User: The target is small ribosomal subunit protein uS7c from Pentapetalae: MSRRGTLKIKRKKKTADPIFRKRLVMMVINRILKDGKKSAAYQIFYGAVKELKKKQKIKPLSLLRKAIQEVTPTIGVKGRRKGKATHQVPIEIPQRRGITLAICWLLRAARKRPGGNMALKFSSELMDAAKGRGGAIRKKEEAYRMAEANRVLALLR

The starting minibinder is: MTTYEFIDSILSQVESKTKSPKLKRLAREQKKYLKEAEELGMSSSEAMKKFSKAVDGFIKVKEAE

Predicted structure:
């Protein structure tokens, strides 16, 4: 355990780090299918990459990163017990957890899109998210509204 | 529900439920500002940022009381 021995620089090497890009891709693939059918999950993921290449002139993995960044929350709520009631209090979300939530929200929003082709649905959600649109962005905005509501309600208690 | 409707709902709760006359006045003023900003076309993202700053101000007033 080398908390103080080495640099924490790895947390600051975001966009150009090949290890981060591979890790991000695997995080997405691992959450596409619940039953661990990795081959099918790979087909869906790279099918979505292919669709992004056809429709966009920027690199698909750059678009994926941008979509995840746009959806990643930094503020959320946590239940806190006060007497018999549980109150929601705003908290800061660590980047790792925020990225995980963003990926889950993107995939959930993609699944809700009409049509049967998950690769197309996911590519569409990613394009929308990168532009600040789509179901995942709406979920993030909902979470932010709840966090602010709880800040205000605390003033009234 | 739109972002404007959400913010207005919260400000109305502050206005009606607070025992602080200062917070009641500030909430009322923020409702008026929000309505004017919506008419001028302020984006929902910008409205939410302004609301967050207003909430910071409400907290400071409450702490001073």
């Amino acid at each position: 355990m080398s908390r103080r021995g080495t640099l924490k620089i790895k947390r600051k090497k975001k966009t150009a780090d090949p290890i981060f890009r591979k890790r991000l891709v695997m995080m997405v693939i691992n959450r596409i299918l619940k039953d661990g059918k990795k081959s099918a999950a790979y087909q869906i993921f790279y099918g979505a990459v292919k669709e992004l290449k056809k429709k966009q002139k920027i690199k698909p993995l750059s678009l994926l990163r941008k979509a995840i960044q746009e959806v990643t929350p930094t503020i959320g709520v946590k239940g806190r017990r006060k007497g018999k009631a549980t109150h929601q209090v705003p908290i800061e979300i660590p980047q790792r957890r925020g990225i995980t939530l963003a990926i889950c929200w993107l995939l959930r929003a993609a699944r809700k899109r009409p049509g049967g082709n998950m690769a197309l649905k996911f590519s569409s959600e990613l394009m929308d998210a990168a532009k600040g649109r789509g179901g995942a962005i709406r979920k993030k905005e909902e979470a932010y509204r709840m966090a602010e509501a709880n800040r205000v309600l605390a003033l009234l208690r | 529900m739109t972002t404007y409707e959400f913010i207005d709902s919260i400000l109305s709760q502050v206005e009606s439920k607070t025992k602080s006359p200062k917070l009641k006045r500030l909430a009322r003023e923020q409702k008026k500002y929000l309505k004017e900003a919506e008419e001028l076309g302020m984006s929902s993202s910008e409205a939410m940022k302004k609301f967050s700053k207003a909430v910071d101000g409400f907290i400071k007033v409450k702490e001073a009381e």

Model: The structures and binding effects discussed here, however plausible, are computed rather than measured.

User: Taking the starting design as the reference, our best so far, tell me whether V55L makes binding better or worse.

Model: Worse, by prediction. V55, in the binder's third helix, rests against target R151 and V152. With leucine, the complex cannot be modelled with confidence. Both side chains are hydrophobic, so the likely problem is shape: leucine reaches farther and may crowd a spot that valine already fills.

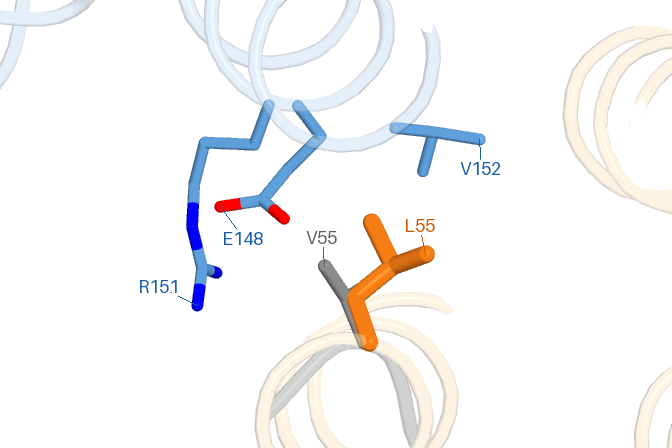
V55L overlaid on the reference pose near E148, R151 and V152, with the old side chain gray, the new one orange and target residues blue. Here and below, any dashes link polar atoms that lie close in one sampled model; the text counts only contacts that most of the models share.

User: State whether V55E+I59L is favourable or unfavourable for binding.

Model: Unfavourable in the prediction, with no reliable placement of the binder. Glutamate might pair with target R151, but it also brings charge to the nonpolar contact with V152. One turn along, leucine reshapes the side chain touching target L155. Either replacement could be responsible.

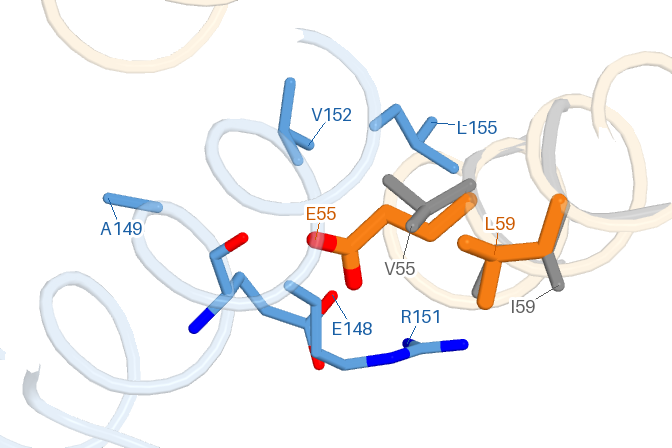
V55E+I59L overlaid on the reference pose near target R151, V152 and L155.

User: Is F51E+V55I bad news for binding?

Model: Yes, predicted binding suffers, and the pose is uncertain. The binder's F51, also in helix 3, lies against target E148, so glutamate would trade a broad ring for a like charge. Isoleucine keeps valine's branching but adds bulk, and its own effect cannot be separated here.

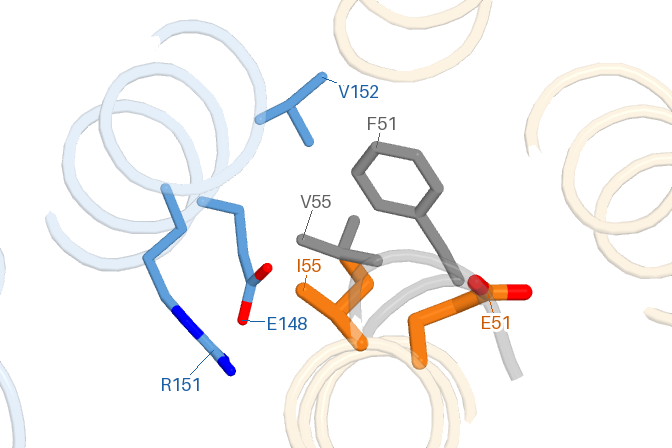
F51E+V55I with target E148, R151 and V152.

User: So if I introduce F58E, does binding go down?

Model: Yes, it is predicted to drop sharply. The binder's F58 sits against target L155, and no dependable pose emerges without the ring. A carboxylate is a poor partner for leucine, which suggests that this part of helix 3 needs a nonpolar surface.

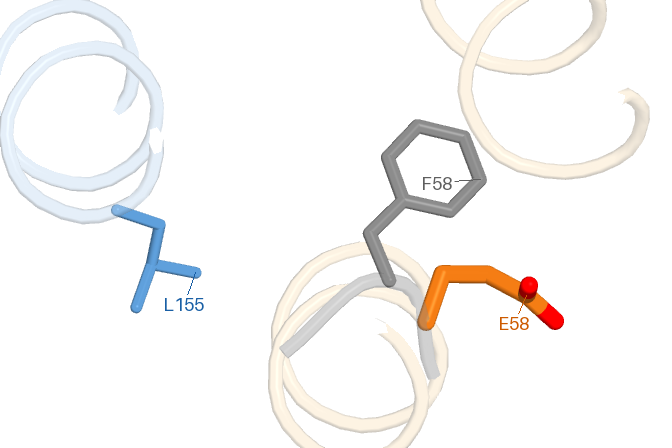
F58E beside target L155.

User: What's the verdict on D8M+M48L?

Model: Favourable: predicted binding improves, and this becomes the reference. Position 8, in helix 1, makes no consistent target contact before or after. In helix 3, M48 touches target R145 and E148, whereas L48 touches E141 and R145, presumably along their nonpolar stems.

Other contacts shift too. The binder's I10 moves from target V152 to L153, Q13 gains L153, V14 gains V152, and F58 loses L155. The binder may be seated a little differently, but neither replacement can take the credit alone.

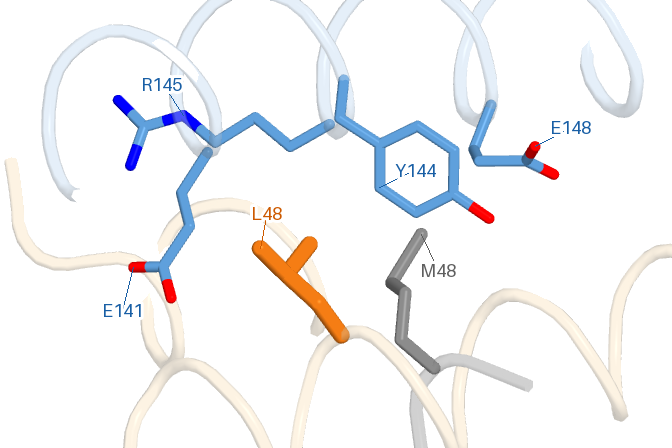
M48L among target E141, Y144, R145 and E148.

User: Does I10V+S45K leave the target bound more firmly than the reference does?

Model: Yes, more firmly in the prediction, so both replacements carry forward. In helix 1, the smaller V10 keeps isoleucine's contacts with target A149 and L153. In helix 3, S45 only grazes target E141, while the longer lysine reaches a loop and hydrogen bonds to the backbone of target G132. The binder's I59 also gains target R151. The new bond is a plausible contributor, though this step does not isolate it.

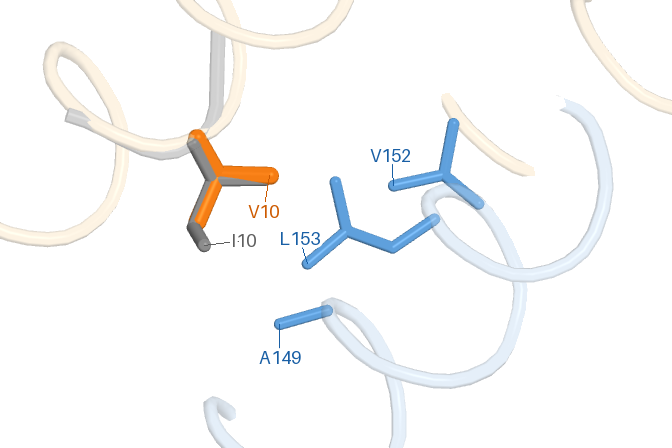
I10V with target A149, V152 and L153.

User: Tell me whether V10W+S44H binds better or worse than the reference.

Model: Far worse, as computed, with no trustworthy pose. Tryptophan is probably too large for the place where V10 meets target A149 and L153. Histidine also replaces the binder's S44, in helix 3, which hydrogen bonds to target E141, so there are two possible causes.

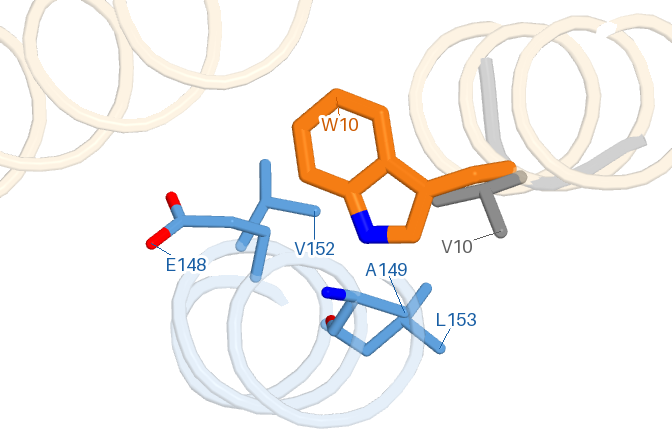
V10W overlaid on the reference pose near target A149, V152 and L153.

User: Is T18Y+K45S favourable or unfavourable?

Model: Strongly unfavourable by prediction, and the binder's placement becomes unclear. T18, in a binder loop, only brushes target L156, and tyrosine adds considerable bulk there. Serine at 45 gives up lysine's reach to target G132. Earlier designs hold a pose with that serine, so its return may not explain the whole loss.

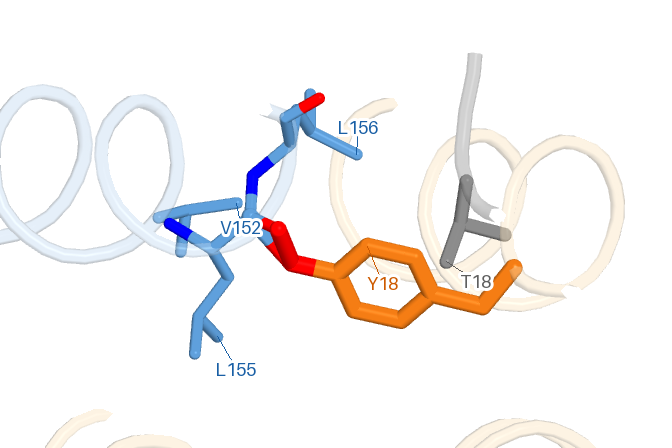
T18Y near target V152, L155 and L156.

User: Is L23M bad news for binding?

Model: No, the prediction is about neutral, and the reference keeps L23. This leucine, in the binder's second helix, has no lasting target contact. The flexible methionine reaches target L155, but the binder's I59 loses its contact with that same residue. One nonpolar contact seems simply to replace another.

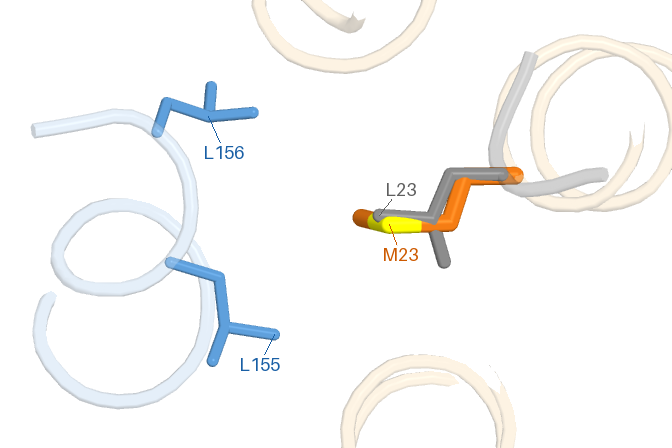
L23M near target L155 and L156.

User: If I introduce F6L+V14I, does binding go down?

Model: Yes, predicted binding falls steeply, leaving no convincing pose. Both positions are in helix 1: F6 spans target R145, M146 and A149, and V14 touches target V152. Leucine may cover less than the ring does, while isoleucine may crowd its neighbour. Staying hydrophobic is apparently not enough.

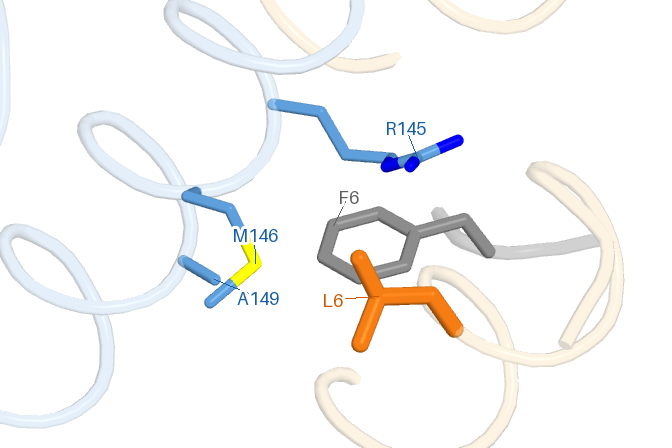
F6L with target R145, M146 and A149.

User: What's the verdict on D56E+F58Q?

Model: Unfavourable, with much weaker predicted binding and an unresolved pose. The binder's D56 forms a salt bridge with target R151, and glutamate keeps the charge but lengthens its reach. F58 now rests on target V152, where glutamine offers a polar group. That fits the result for F58E, although a shifted salt bridge could also matter.

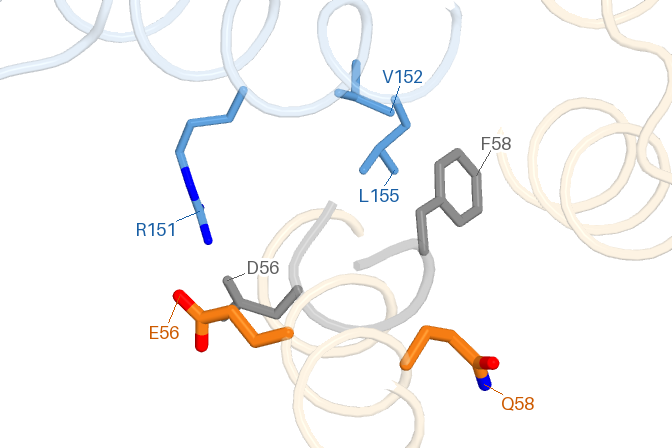
D56E+F58Q overlaid on the reference pose near target R151, V152 and L155.

User: Does F6H+F51N hold the target more firmly than the reference?

Model: No, far less firmly in the prediction, and no clear arrangement emerges. The binder's F6 and F51 both touch target A149, with F6 also covering R145 and M146, and F51 covering E148. Smaller, more polar side chains probably strip away nonpolar cover around that alanine, though their shares are unknown.

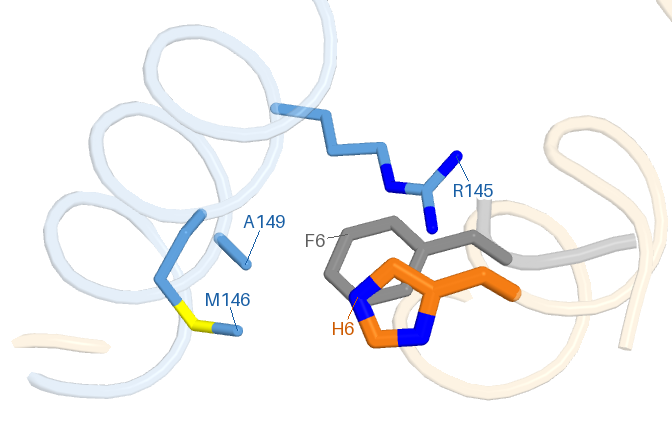
F6H overlaid on the reference pose near target R145, M146 and A149.

User: Tell me whether T3D makes binding better or worse.

Model: Worse, according to the prediction. T3, early in the binder's first helix, hydrogen bonds to target R145. Aspartate lies against that arginine and forms a salt bridge with it, but also comes close to the negative target E141. The binder's S44 loses its hydrogen bond to E141 as well. Repulsion and the lost bond plausibly outweigh the new charge pair.

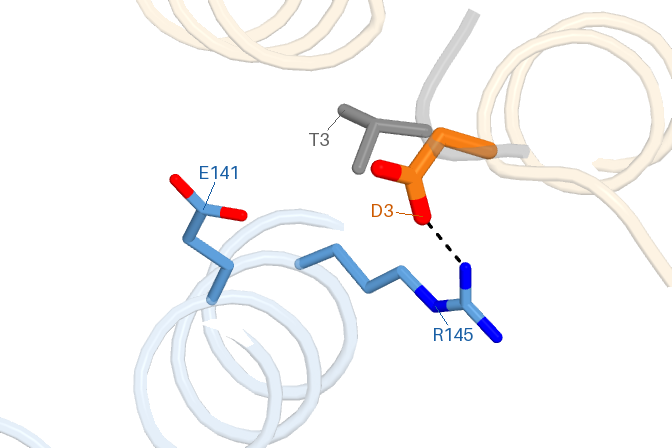
T3D beside target E141 and R145.

User: State whether T3H is favourable or unfavourable.

Model: Favourable by prediction, making this the new reference. Where threonine bonds only to target R145, histidine hydrogen bonds to both E141 and R145 and lies against those two and E142. Its ring can donate and accept hydrogen bonds without bringing a negative charge, which seems to suit this mixed patch.

The binder's K45 gains a salt bridge with target E141, and V55 gains target E148, while L48 loses R145. S44 again loses its bond to E141, so that loss alone is unlikely to explain the aspartate result.

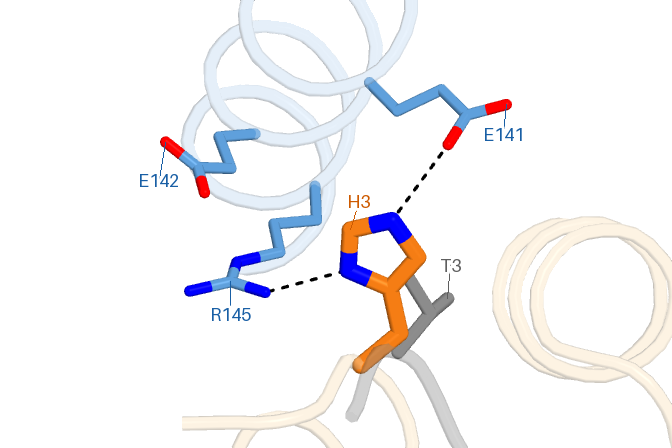
T3H with target E141, E142 and R145.

User: Is K45E+F51V bad news for binding?

Model: Yes, predicted binding suffers badly, and the pose is in doubt. Glutamate cannot donate lysine's hydrogen bond to the backbone of target G132, and it would turn attraction to target E141 into repulsion. Valine also offers much less surface than F51 to target E148 and A149. Both could contribute.

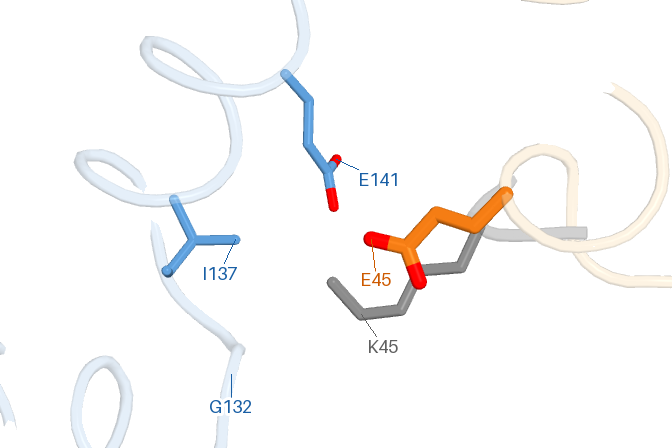
K45E overlaid on the reference pose near target G132, I137 and E141.

User: So with F6Y+V10F, does binding go down?

Model: Yes, a large drop is predicted, with no settled pose. These binder positions sit a turn apart and share target A149. Tyrosine adds a hydroxyl to the ring against target R145 and M146, while phenylalanine enlarges the side chain facing target L153. Crowding at 10 would fit the earlier tryptophan result, but neither step tests it alone.

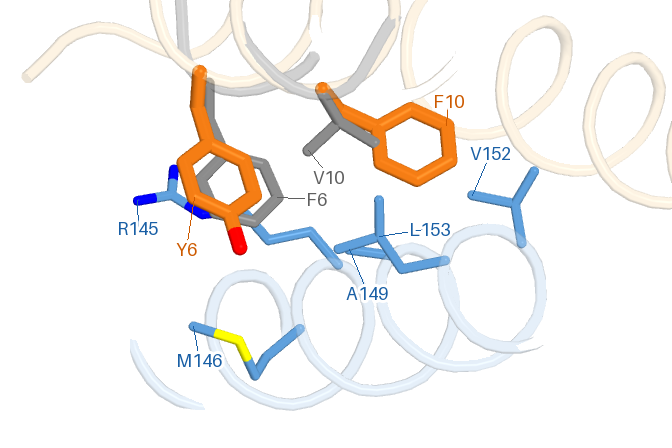
F6Y+V10F overlaid on the reference pose near target R145, M146, A149 and L153.

User: What's the verdict on K17L+F51L?

Model: Unfavourable: computed binding is much weaker, and the binder finds no reliable position. K17, in helix 1, only skims target L156, so leucine has little existing contact to build on. At 51, leucine stays nonpolar but lacks the flat face that may matter against target E148 and A149.

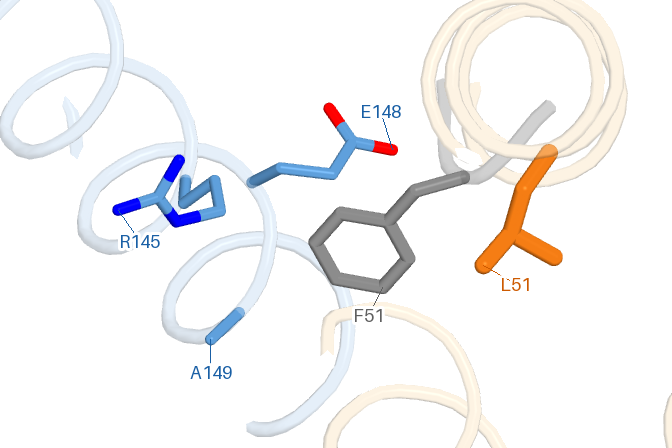
F51L with target R145, E148 and A149.

User: Does Q13V+L23Y leave the target bound more firmly?

Model: No, much less firmly by prediction, with an uncertain pose. The binder's Q13 touches target L153, and valine is shorter and less suited to a helix. L23 has no regular target contact, so tyrosine might instead disturb the binder's own packing. The contacts do not settle the cause.

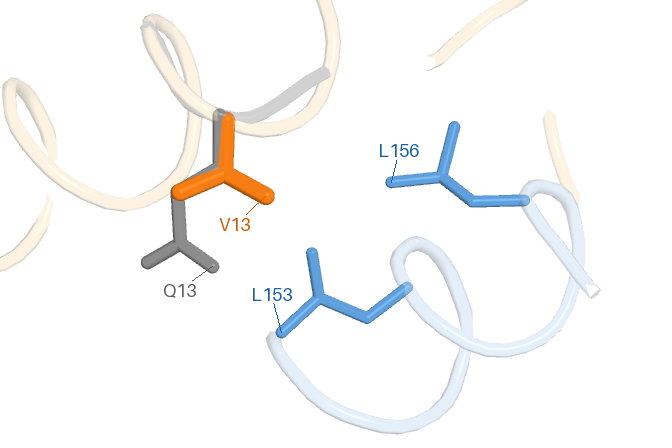
Q13V overlaid on the reference pose near target L153 and L156.

User: Tell me whether F51W+D56Y binds better or worse than the reference.

Model: Far worse in the prediction, and the complex cannot be placed with confidence. Tryptophan keeps an aromatic ring against target E148 and A149 but needs more room. Tyrosine removes the binder's negative D56 from beside target E148, yet also gives up its salt bridge with target R151. Added bulk, the lost bridge or both may be responsible.

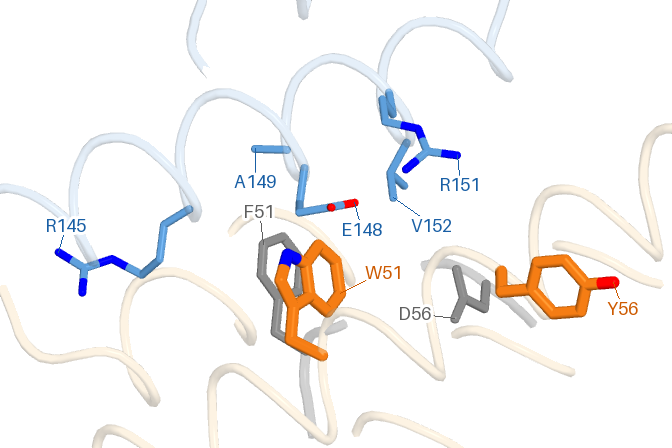
F51W+D56Y among target R145, E148, A149, R151 and V152.

User: Which design is best overall?

Model: The one carrying T3H+D8M+I10V+S45K+M48L. It is predicted to bind far better than the start, with a confidently modelled interface: MTHYEFIMSVLSQVESKTKSPKLKRLAREQKKYLKEAEELGMSSKEALKKFSKAVDGFIKVKEAE

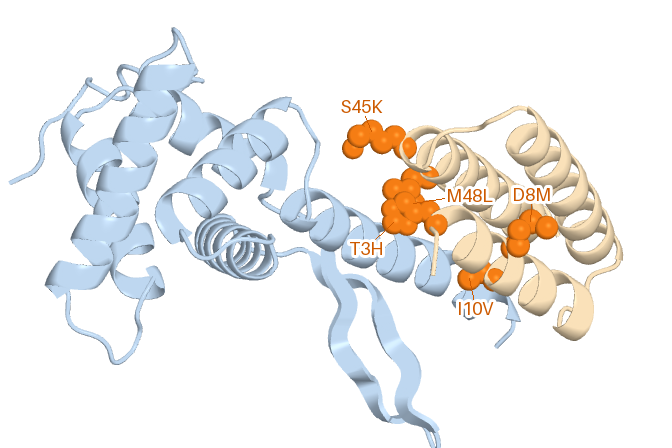
The final complex, target pale blue and binder pale orange, with side chains that differ from the start as orange spheres.

User: What does this target want from a binder?

Model: The predictions favour a close nonpolar fit along the target helix, supplied by binder helices 1 and 3. Phenylalanines at 6 and 51 flank target A149, and a third at 58 meets V152. Compact valines at 10, 14 and 55 cover target A149, V152 and L153, while binder Q13 touches L153, and I59 and K62 touch L155.

Around this core, they favour polar groups matched to their whole neighbourhood. Binder H3 bonds to target E141 and R145, and K45 reaches E141 and the G132 backbone, with L48 also against E141. Binder S52 bonds to target Y144, and D56 pairs with target R151.

Single replacements argue against an acid at 3 or 58 and against leucine at 55. Paired replacements suggest, less certainly, avoiding aromatic bulk at 10, a negative charge at 45, and substitutes for phenylalanine at 6 or 51.